# Minibinder variants against a cytochrome c family protein

The target was a mono/diheme cytochrome c family protein from Alphaproteobacteria.

Target sequence: MAAIPVLLTSTSAFAASDGATLYQQNCASCHGSNLEGQPNWKQRKPDGKLPAPPHDVSGHTWHHSDQQNFEITKLGIEALVSGYKSDMIGFGDKLSDDEIWAILDYIKSTWPEEIRARRKANGLERPEG

Starting binder sequence: QTLFYLLAPLGVELDEERGEIRYFFRGGRVARVPATPETLRSMDAPPDEYPEEVRRAVREALR

Computed backbone of the complex, before any changes:
């Protein structure tokens, strides 16, 4: 009897693939599939709220510490700044902490090495990052 | 070094009527500076690029 070789491919992209998928499912409708944000994101809409900003280097996400971005994502901006109306709701009821970190790690993976190094120098990246 | 490290604001707004830029932080704390060509450029800048006037206002607001 001839043995048929079975080609096994390893799947080692859990963290990056999960974060990218979670981003597309939960974030991209507002922040853009390419992290580009909404048109005119610096201009208030008639209801006084800002459109969703980019998560690429043209936006402000990389200015925040990892912990601050985690808190914004988990709790939402209005919970952090009373009276500051925003469409960025918290995801803590829908996503686990690990899922939120996976999304943030995906976003950070898209940033140039220069930005990541600058963030490390300024103490913005969480330990083990 | 993190000694003079400033948190990035959760929101930044130009108040054209007052000629001021307002930086919003956790707990409802707000820093205000006059809107000048120099400070207007800070609205899109990371905190380590803030001019000293903005850095001082932020430190006072977070005190």
């Amino acid at each position: 009897m001839a043995a048929i070789p079975v080609l096994l491919t390893s799947t080692s992209a859990f963290a990056a693939s999960d974060g990218a998928t979670l981003y597309q499912q939960n974030c991209a409708s507002c922040h853009g599939s390419n992290l580009e944000g909404q048109p005119n994101w610096k201009q208030r809409k008639p209801d006084g709220k800002l459109p969703a900003p980019p998560h690429d280097v043209s936006g402000h996400t990389w200015h925040h510490s990892d912990q601050q971005n985690f808190e914004i994502t988990k709790l939402g901006i209005e919970a952090l700044v009373s009276g500051y109306k925003s469409d960025m709701i918290g995801f803590g009821d829908k996503l686990s902490d690990d899922e939120i970190w996976a999304i943030l790690d995906y976003i950070k993976s898209t940033w140039p090495e220069e930005i990541r190094a600058r963030r490390k120098a300024n103490g913005l990246e969480r330990p083990e990052g | 070094q993190t000694l003079f490290y400033l948190l990035a604001p959760l929101g930044v707004e130009l108040d054209e009527e007052r000629g001021e830029i307002r930086y919003f932080f956790r707990g409802g704390r707000v820093a205000r500076v006059p809107a000048t060509p120099e400070t207007l450029r800070s609205m899109d800048a990371p905190p380590d690029e803030y001019p000293e006037e903005v850095r001082r206002a932020v430190r006072e607001a977070l005190r």

All structures and binding outcomes here were predicted by computation, not measured.

## 1. Ala45 to Thr

Relative to the starting design, Ala45 to Thr weakened the predicted association. Both residues only grazed target His63 from this binder loop, but neighbouring binder Asp44 lost its hydrogen bond to target His60. The branched threonine may have disturbed the loop.

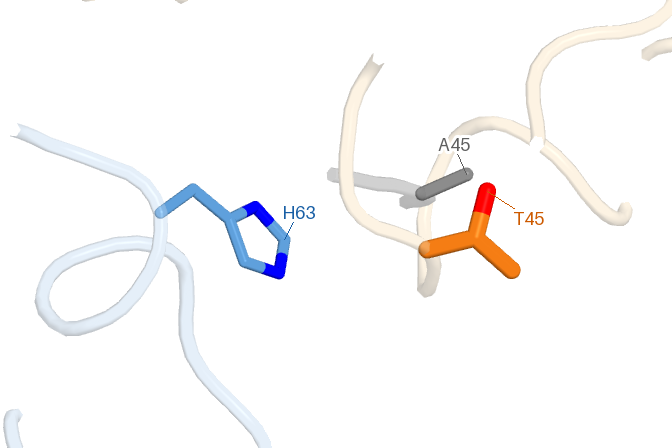
Ala45 to Thr beside target His63, with the old side chain gray, the new one orange and the target blue. Dashes in these pictures mark polar contacts in a single prediction; only those that persist from model to model count as bonds in the text.

## 2. Pro46 to Ala

With Pro46 to Ala present, the binder's modelled hold loosened greatly. The loop proline had rested against target Trp62 and His63, whereas the mutant could not be placed reliably on the target. Proline probably supplied both a surface for those rings and a rigid backbone.

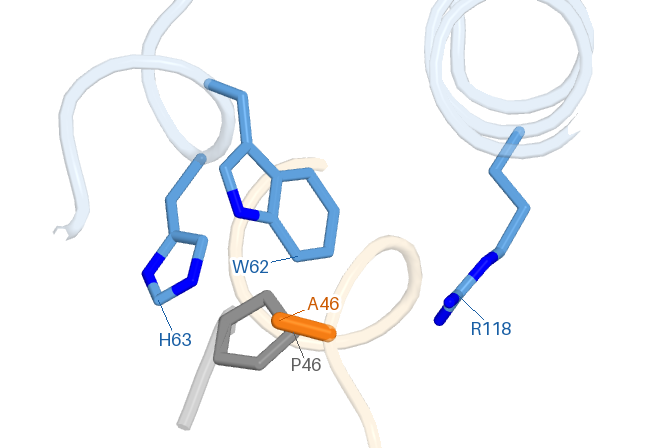
Pro46 to Ala, with target Trp62, His63 and Arg118.

## 3. Pro9 to His and Gly27 to Leu

Between the running best and the mutant with Pro9 to His and Gly27 to Leu, the better predicted binder was the mutant. Binder Pro9 had just brushed target His64; His9 hydrogen-bonded to it through the backbone and lay against target His60. In another binder loop, Leu27 traded glycine's backbone hydrogen bond with target Leu80 for marginal contacts. His9 looked the likelier contributor, though neither change was isolated. Both were carried forward.

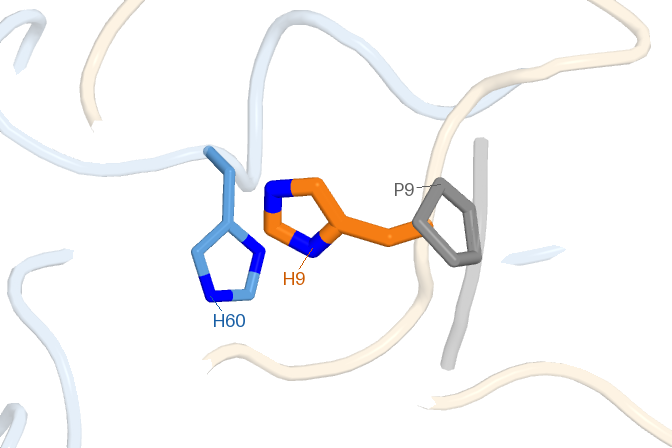
Pro9 to His, with target His60.

## 4. Arg22 to Gln

Against the new running best, Arg22 to Gln sharply weakened the computed association. Neither residue, on the binder's second strand, touched the target consistently. Binder Leu10 lost contact with target His64, but the contacts did not explain so large a drop.

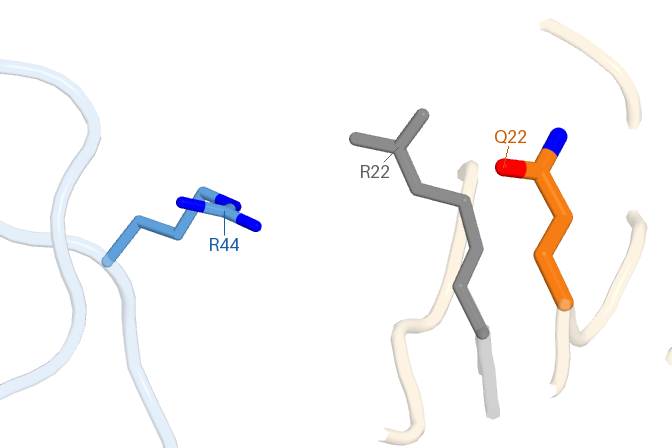
Arg22 to Gln, with target Arg44.

## 5. Val12 to Tyr and Arg26 to Thr

Once Val12 to Tyr and Arg26 to Thr were in place, the predicted hold was much looser. On the binder's first strand, Tyr12 exchanged valine's packing against target Lys42 for a backbone hydrogen bond to target Arg44. On the second, short, neutral Thr26 gave up arginine's salt bridge with target Glu71. Either loss could have mattered.

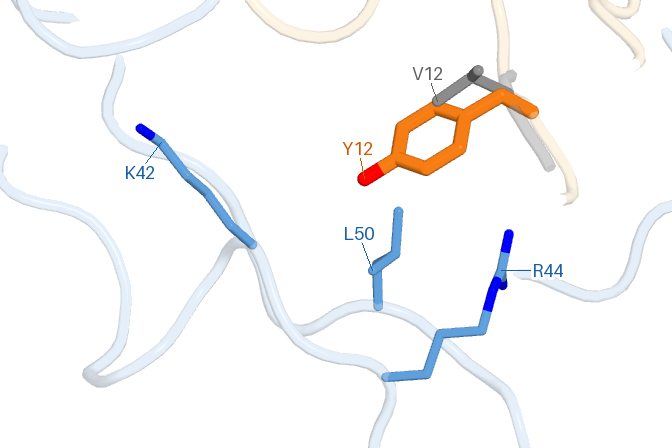
Val12 to Tyr near target Lys42, Arg44 and Leu50, with the old binder laid onto the new pose.

## 6. Tyr5 to Gln

Of the running best and the Tyr5 to Gln mutant, the mutant was predicted to bind better. In the binder's first helix, tyrosine had touched target His63, Asn122 and Leu124; glutamine kept only Leu124. However, binder Phe4 now settled against target His63 and Leu124, suggesting that the slimmer side chain made room for its neighbour's ring. Gln5 joined His9 and Leu27 in the running best.

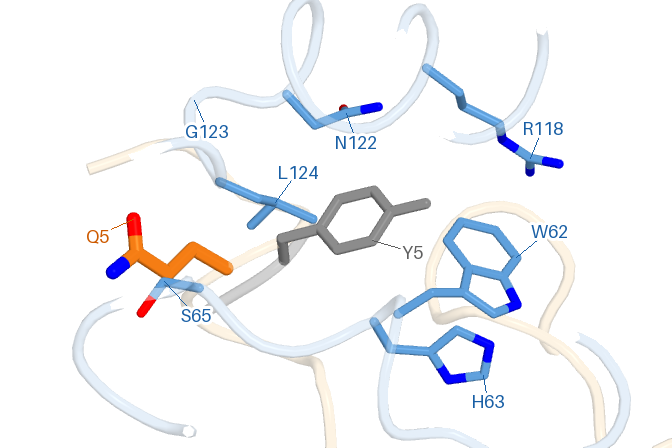
Tyr5 to Gln, with target residues including His63, Asn122 and Leu124.

## 7. Phe24 to Arg and Phe25 to Ile

Relative to the running best, Phe24 to Arg with Phe25 to Ile greatly weakened the modelled association. Phe24, on the binder's second strand, had nestled against target Val81, Gly83 and Tyr84. Arginine retained only Tyr84 and brought positive charge near target Arg44. Binder position 25 stayed peripheral, so lost packing and repulsion at 24 seemed the likelier causes, although the changes were not separated.

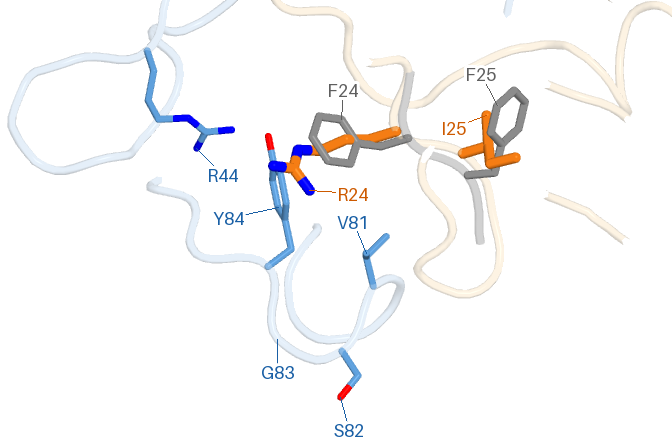
Phe24 to Arg and Phe25 to Ile, with target Arg44 and Val81 through Tyr84.

## 8. Gln5 to Tyr and His9 to Pro

With the reversions Gln5 to Tyr and His9 to Pro, the computed hold loosened considerably. Binder Gln5 had touched target Leu124, while the restored tyrosine found no lasting partner. Binder Pro9 lost the packing with target His60 and the hydrogen bond to target His64. Binder Phe4 also left target His63, consistent with tyrosine hindering its neighbour.

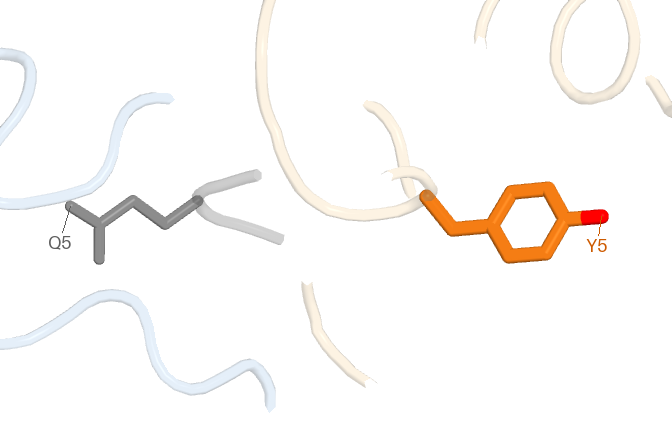
Gln5 to Tyr, with the old binder laid onto the new pose and no target residue near enough to draw.

## 9. Glu49 to Asp

Of the running best and the Glu49 to Asp mutant, the better predicted binder was the running best. Both acids formed a salt bridge from this binder loop to target Arg118, so the contacts left the difference unexplained. The shorter aspartate may have reached it less comfortably.

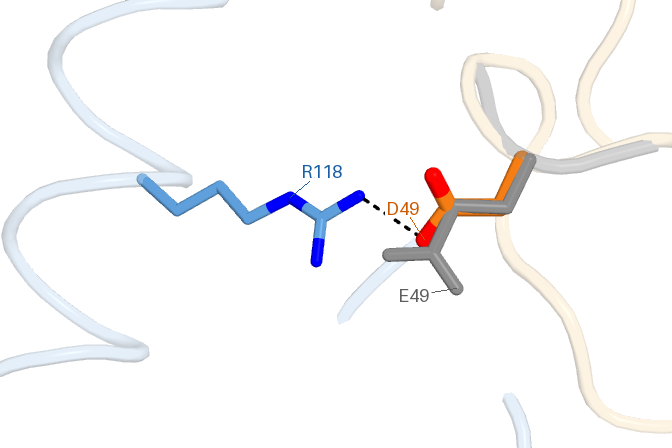
Glu49 to Asp, with target Arg118.

## 10. Thr2 to Arg and Met43 to Leu

Compared with the running best, Thr2 to Arg plus Met43 to Leu weakened the predicted association. Near the binder's N-terminus, Thr2 had leaned on target Asn122 and hydrogen-bonded to its backbone; arginine made no stable contact. In the binder's second helix, leucine met target Lys42 as methionine had. That pointed tentatively to position 2.

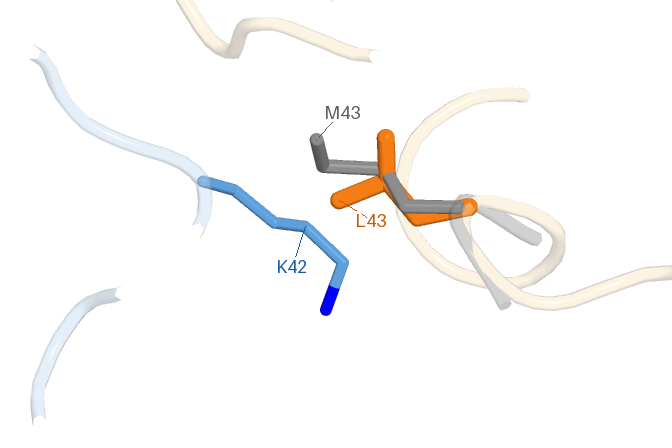
Met43 to Leu, with target Lys42.

## 11. Ala8 to Asn and His9 to Glu

When Ala8 to Asn and His9 to Glu were present, the modelled hold became far looser. In this binder loop, Ala8 had only skimmed target His63, while Asn8 hydrogen-bonded to that residue's backbone and to target Gln68. Binder Glu9 kept the backbone bond to target His64 but replaced packing against target His60 with a hydrogen bond. The added bonds may not have repaid the lost ring contact and the cost of taking polar groups out of water.

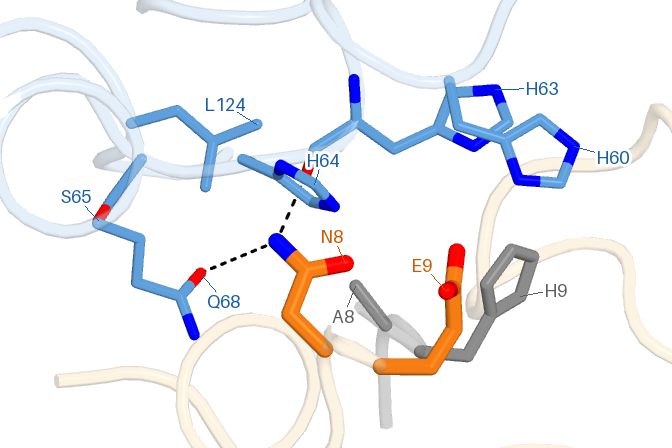
Ala8 to Asn and His9 to Glu, with target residues including His60, His63, His64 and Gln68.

## 12. His9 to Pro and Leu27 to Gly

Between the running best and the mutant with His9 to Pro and Leu27 to Gly, the running best was expected to bind far better. Binder Gly27 regained its backbone hydrogen bond with target Leu80. Binder Pro9 kept the backbone bond to target His64 this time, yet lost target His60. This again suggested that the ring contact mattered, although binder Leu14 also lost its backbone pairing with target Lys42.

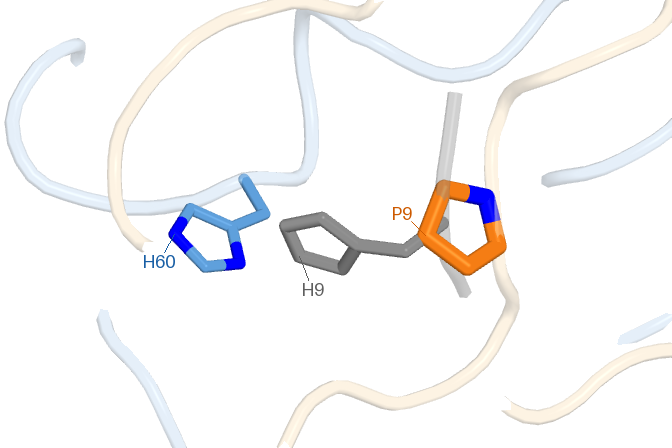
His9 to Pro, with target His60.

## 13. Leu10 to Glu and Leu14 to Phe

Relative to the running best, Leu10 to Glu with Leu14 to Phe weakened the computed association. On the binder's first strand, Leu10 had touched target His64 and Val81; glutamate kept Val81 and hydrogen-bonded to target Gln68. Binder Phe14 preserved the backbone pairing with target Lys42 and added contact with target Gln43. A charge beside nonpolar valine was a plausible but unisolated cause.

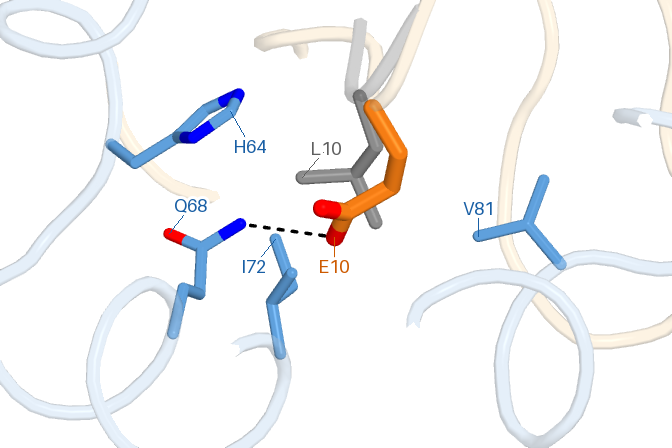
Leu10 to Glu, with target His64, Gln68, Ile72 and Val81.

## 14. Gly11 to Pro

With Gly11 to Pro in place, the predicted hold loosened. Proline pressed against target Tyr84, which glycine had scarcely reached, but binder Leu10 lost target His64. Proline's constrained backbone and missing amide hydrogen probably suited the binder's first strand poorly.

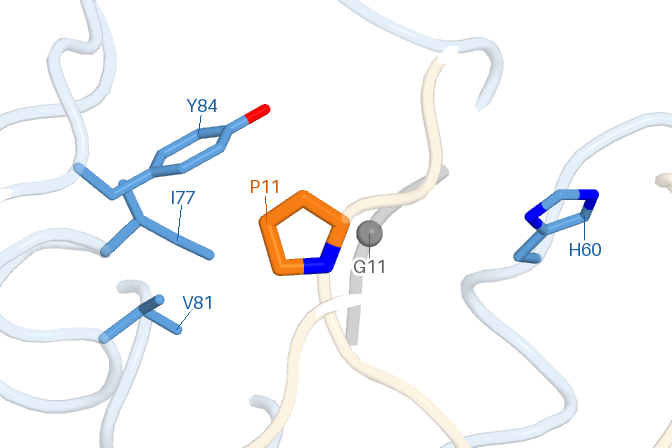
Gly11 to Pro, with target His60, Ile77, Val81 and Tyr84.

## 15. Glu13 to His

Of the running best and the Glu13 to His mutant, the running best was by far the better predicted binder. From the first strand, glutamate had touched target Leu50 and formed a salt bridge with target Arg44; histidine kept only Leu50. Hydrogen bonds from binder Leu14 to target Lys42 and from binder Glu16 to target Gln43 also disappeared. The charge pair may have anchored this whole stretch.

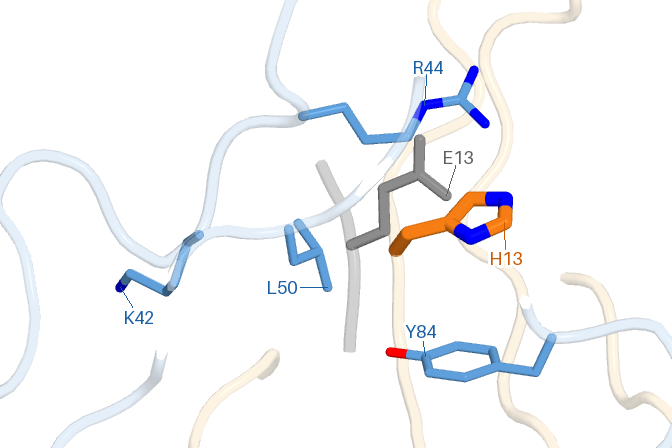
Glu13 to His, with target Lys42, Arg44, Leu50 and Tyr84.

## 16. Phe4 to His and Asp44 to His

Against the running best, Phe4 to His with Asp44 to His greatly weakened the modelled association. In the binder's first helix, Phe4 had covered target His63, Asn122 and Leu124; the more polar histidine reached only Asn122. Binder loop residue His44 touched target Lys42 and hydrogen-bonded to target His60, but lacked aspartate's salt bridge to that lysine. Both losses could have contributed.

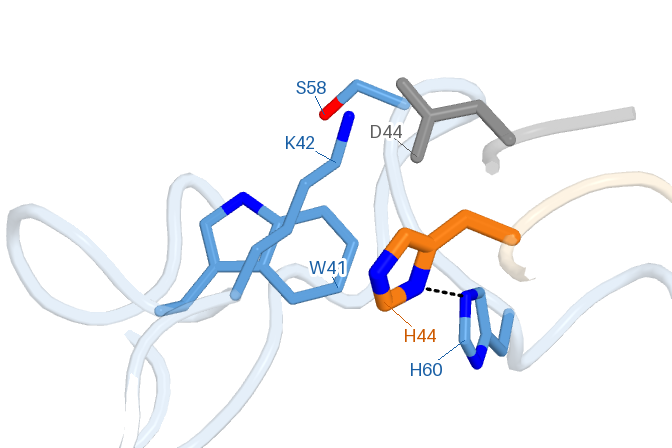
Asp44 to His, with target Trp41, Lys42, Ser58 and His60.

## The overall best design

The best design was mutant 6, carrying Tyr5 to Gln, Pro9 to His and Gly27 to Leu. It was predicted to bind far better than the start, with a confidently modelled interface.

Final binder sequence: QTLFQLLAHLGVELDEERGEIRYFFRLGRVARVPATPETLRSMDAPPDEYPEEVRRAVREALR

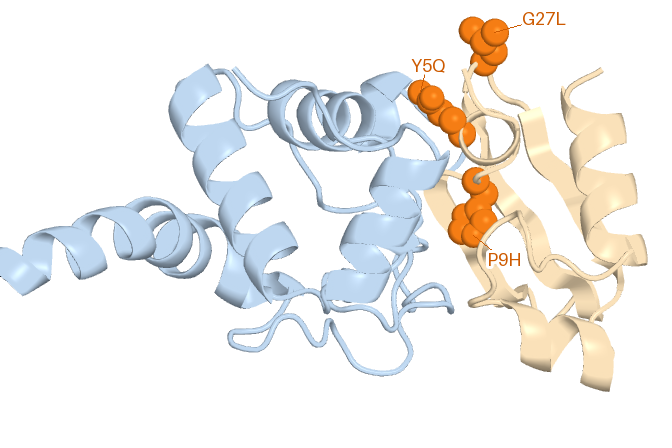
The whole final complex, with the target pale blue, the binder pale orange and side chains that differ from the start as orange spheres.

## What this target wants from a binder

The predictions favored rings and nonpolar side chains against the target's aromatic and hydrophobic patches. Binder Pro46 sat on target Trp62 and His63, binder Phe4 on target His63 and Leu124, and binder His9 on target His60, while binder Leu10 and Phe24 shared target Val81. Of these, only Pro46 was changed alone. Glutamine was preferred to tyrosine at binder position 5, perhaps because it accommodated Phe4.

They also favored complementary charges: binder Glu13 for target Arg44, and glutamate over aspartate at binder position 49 for target Arg118. Paired changes gave less direct support to binder Asp44 facing target Lys42, binder Arg26 facing target Glu71, and the hydrogen bond from binder Thr2 to target Asn122.

On the binder, the predictions disfavored proline at 11, threonine at 45, glutamine at 22 and, within paired changes, glutamate at 10 or arginine at 24. Mutants that gained hydrogen bonds while giving up a ring contact or salt bridge repeatedly fared worse.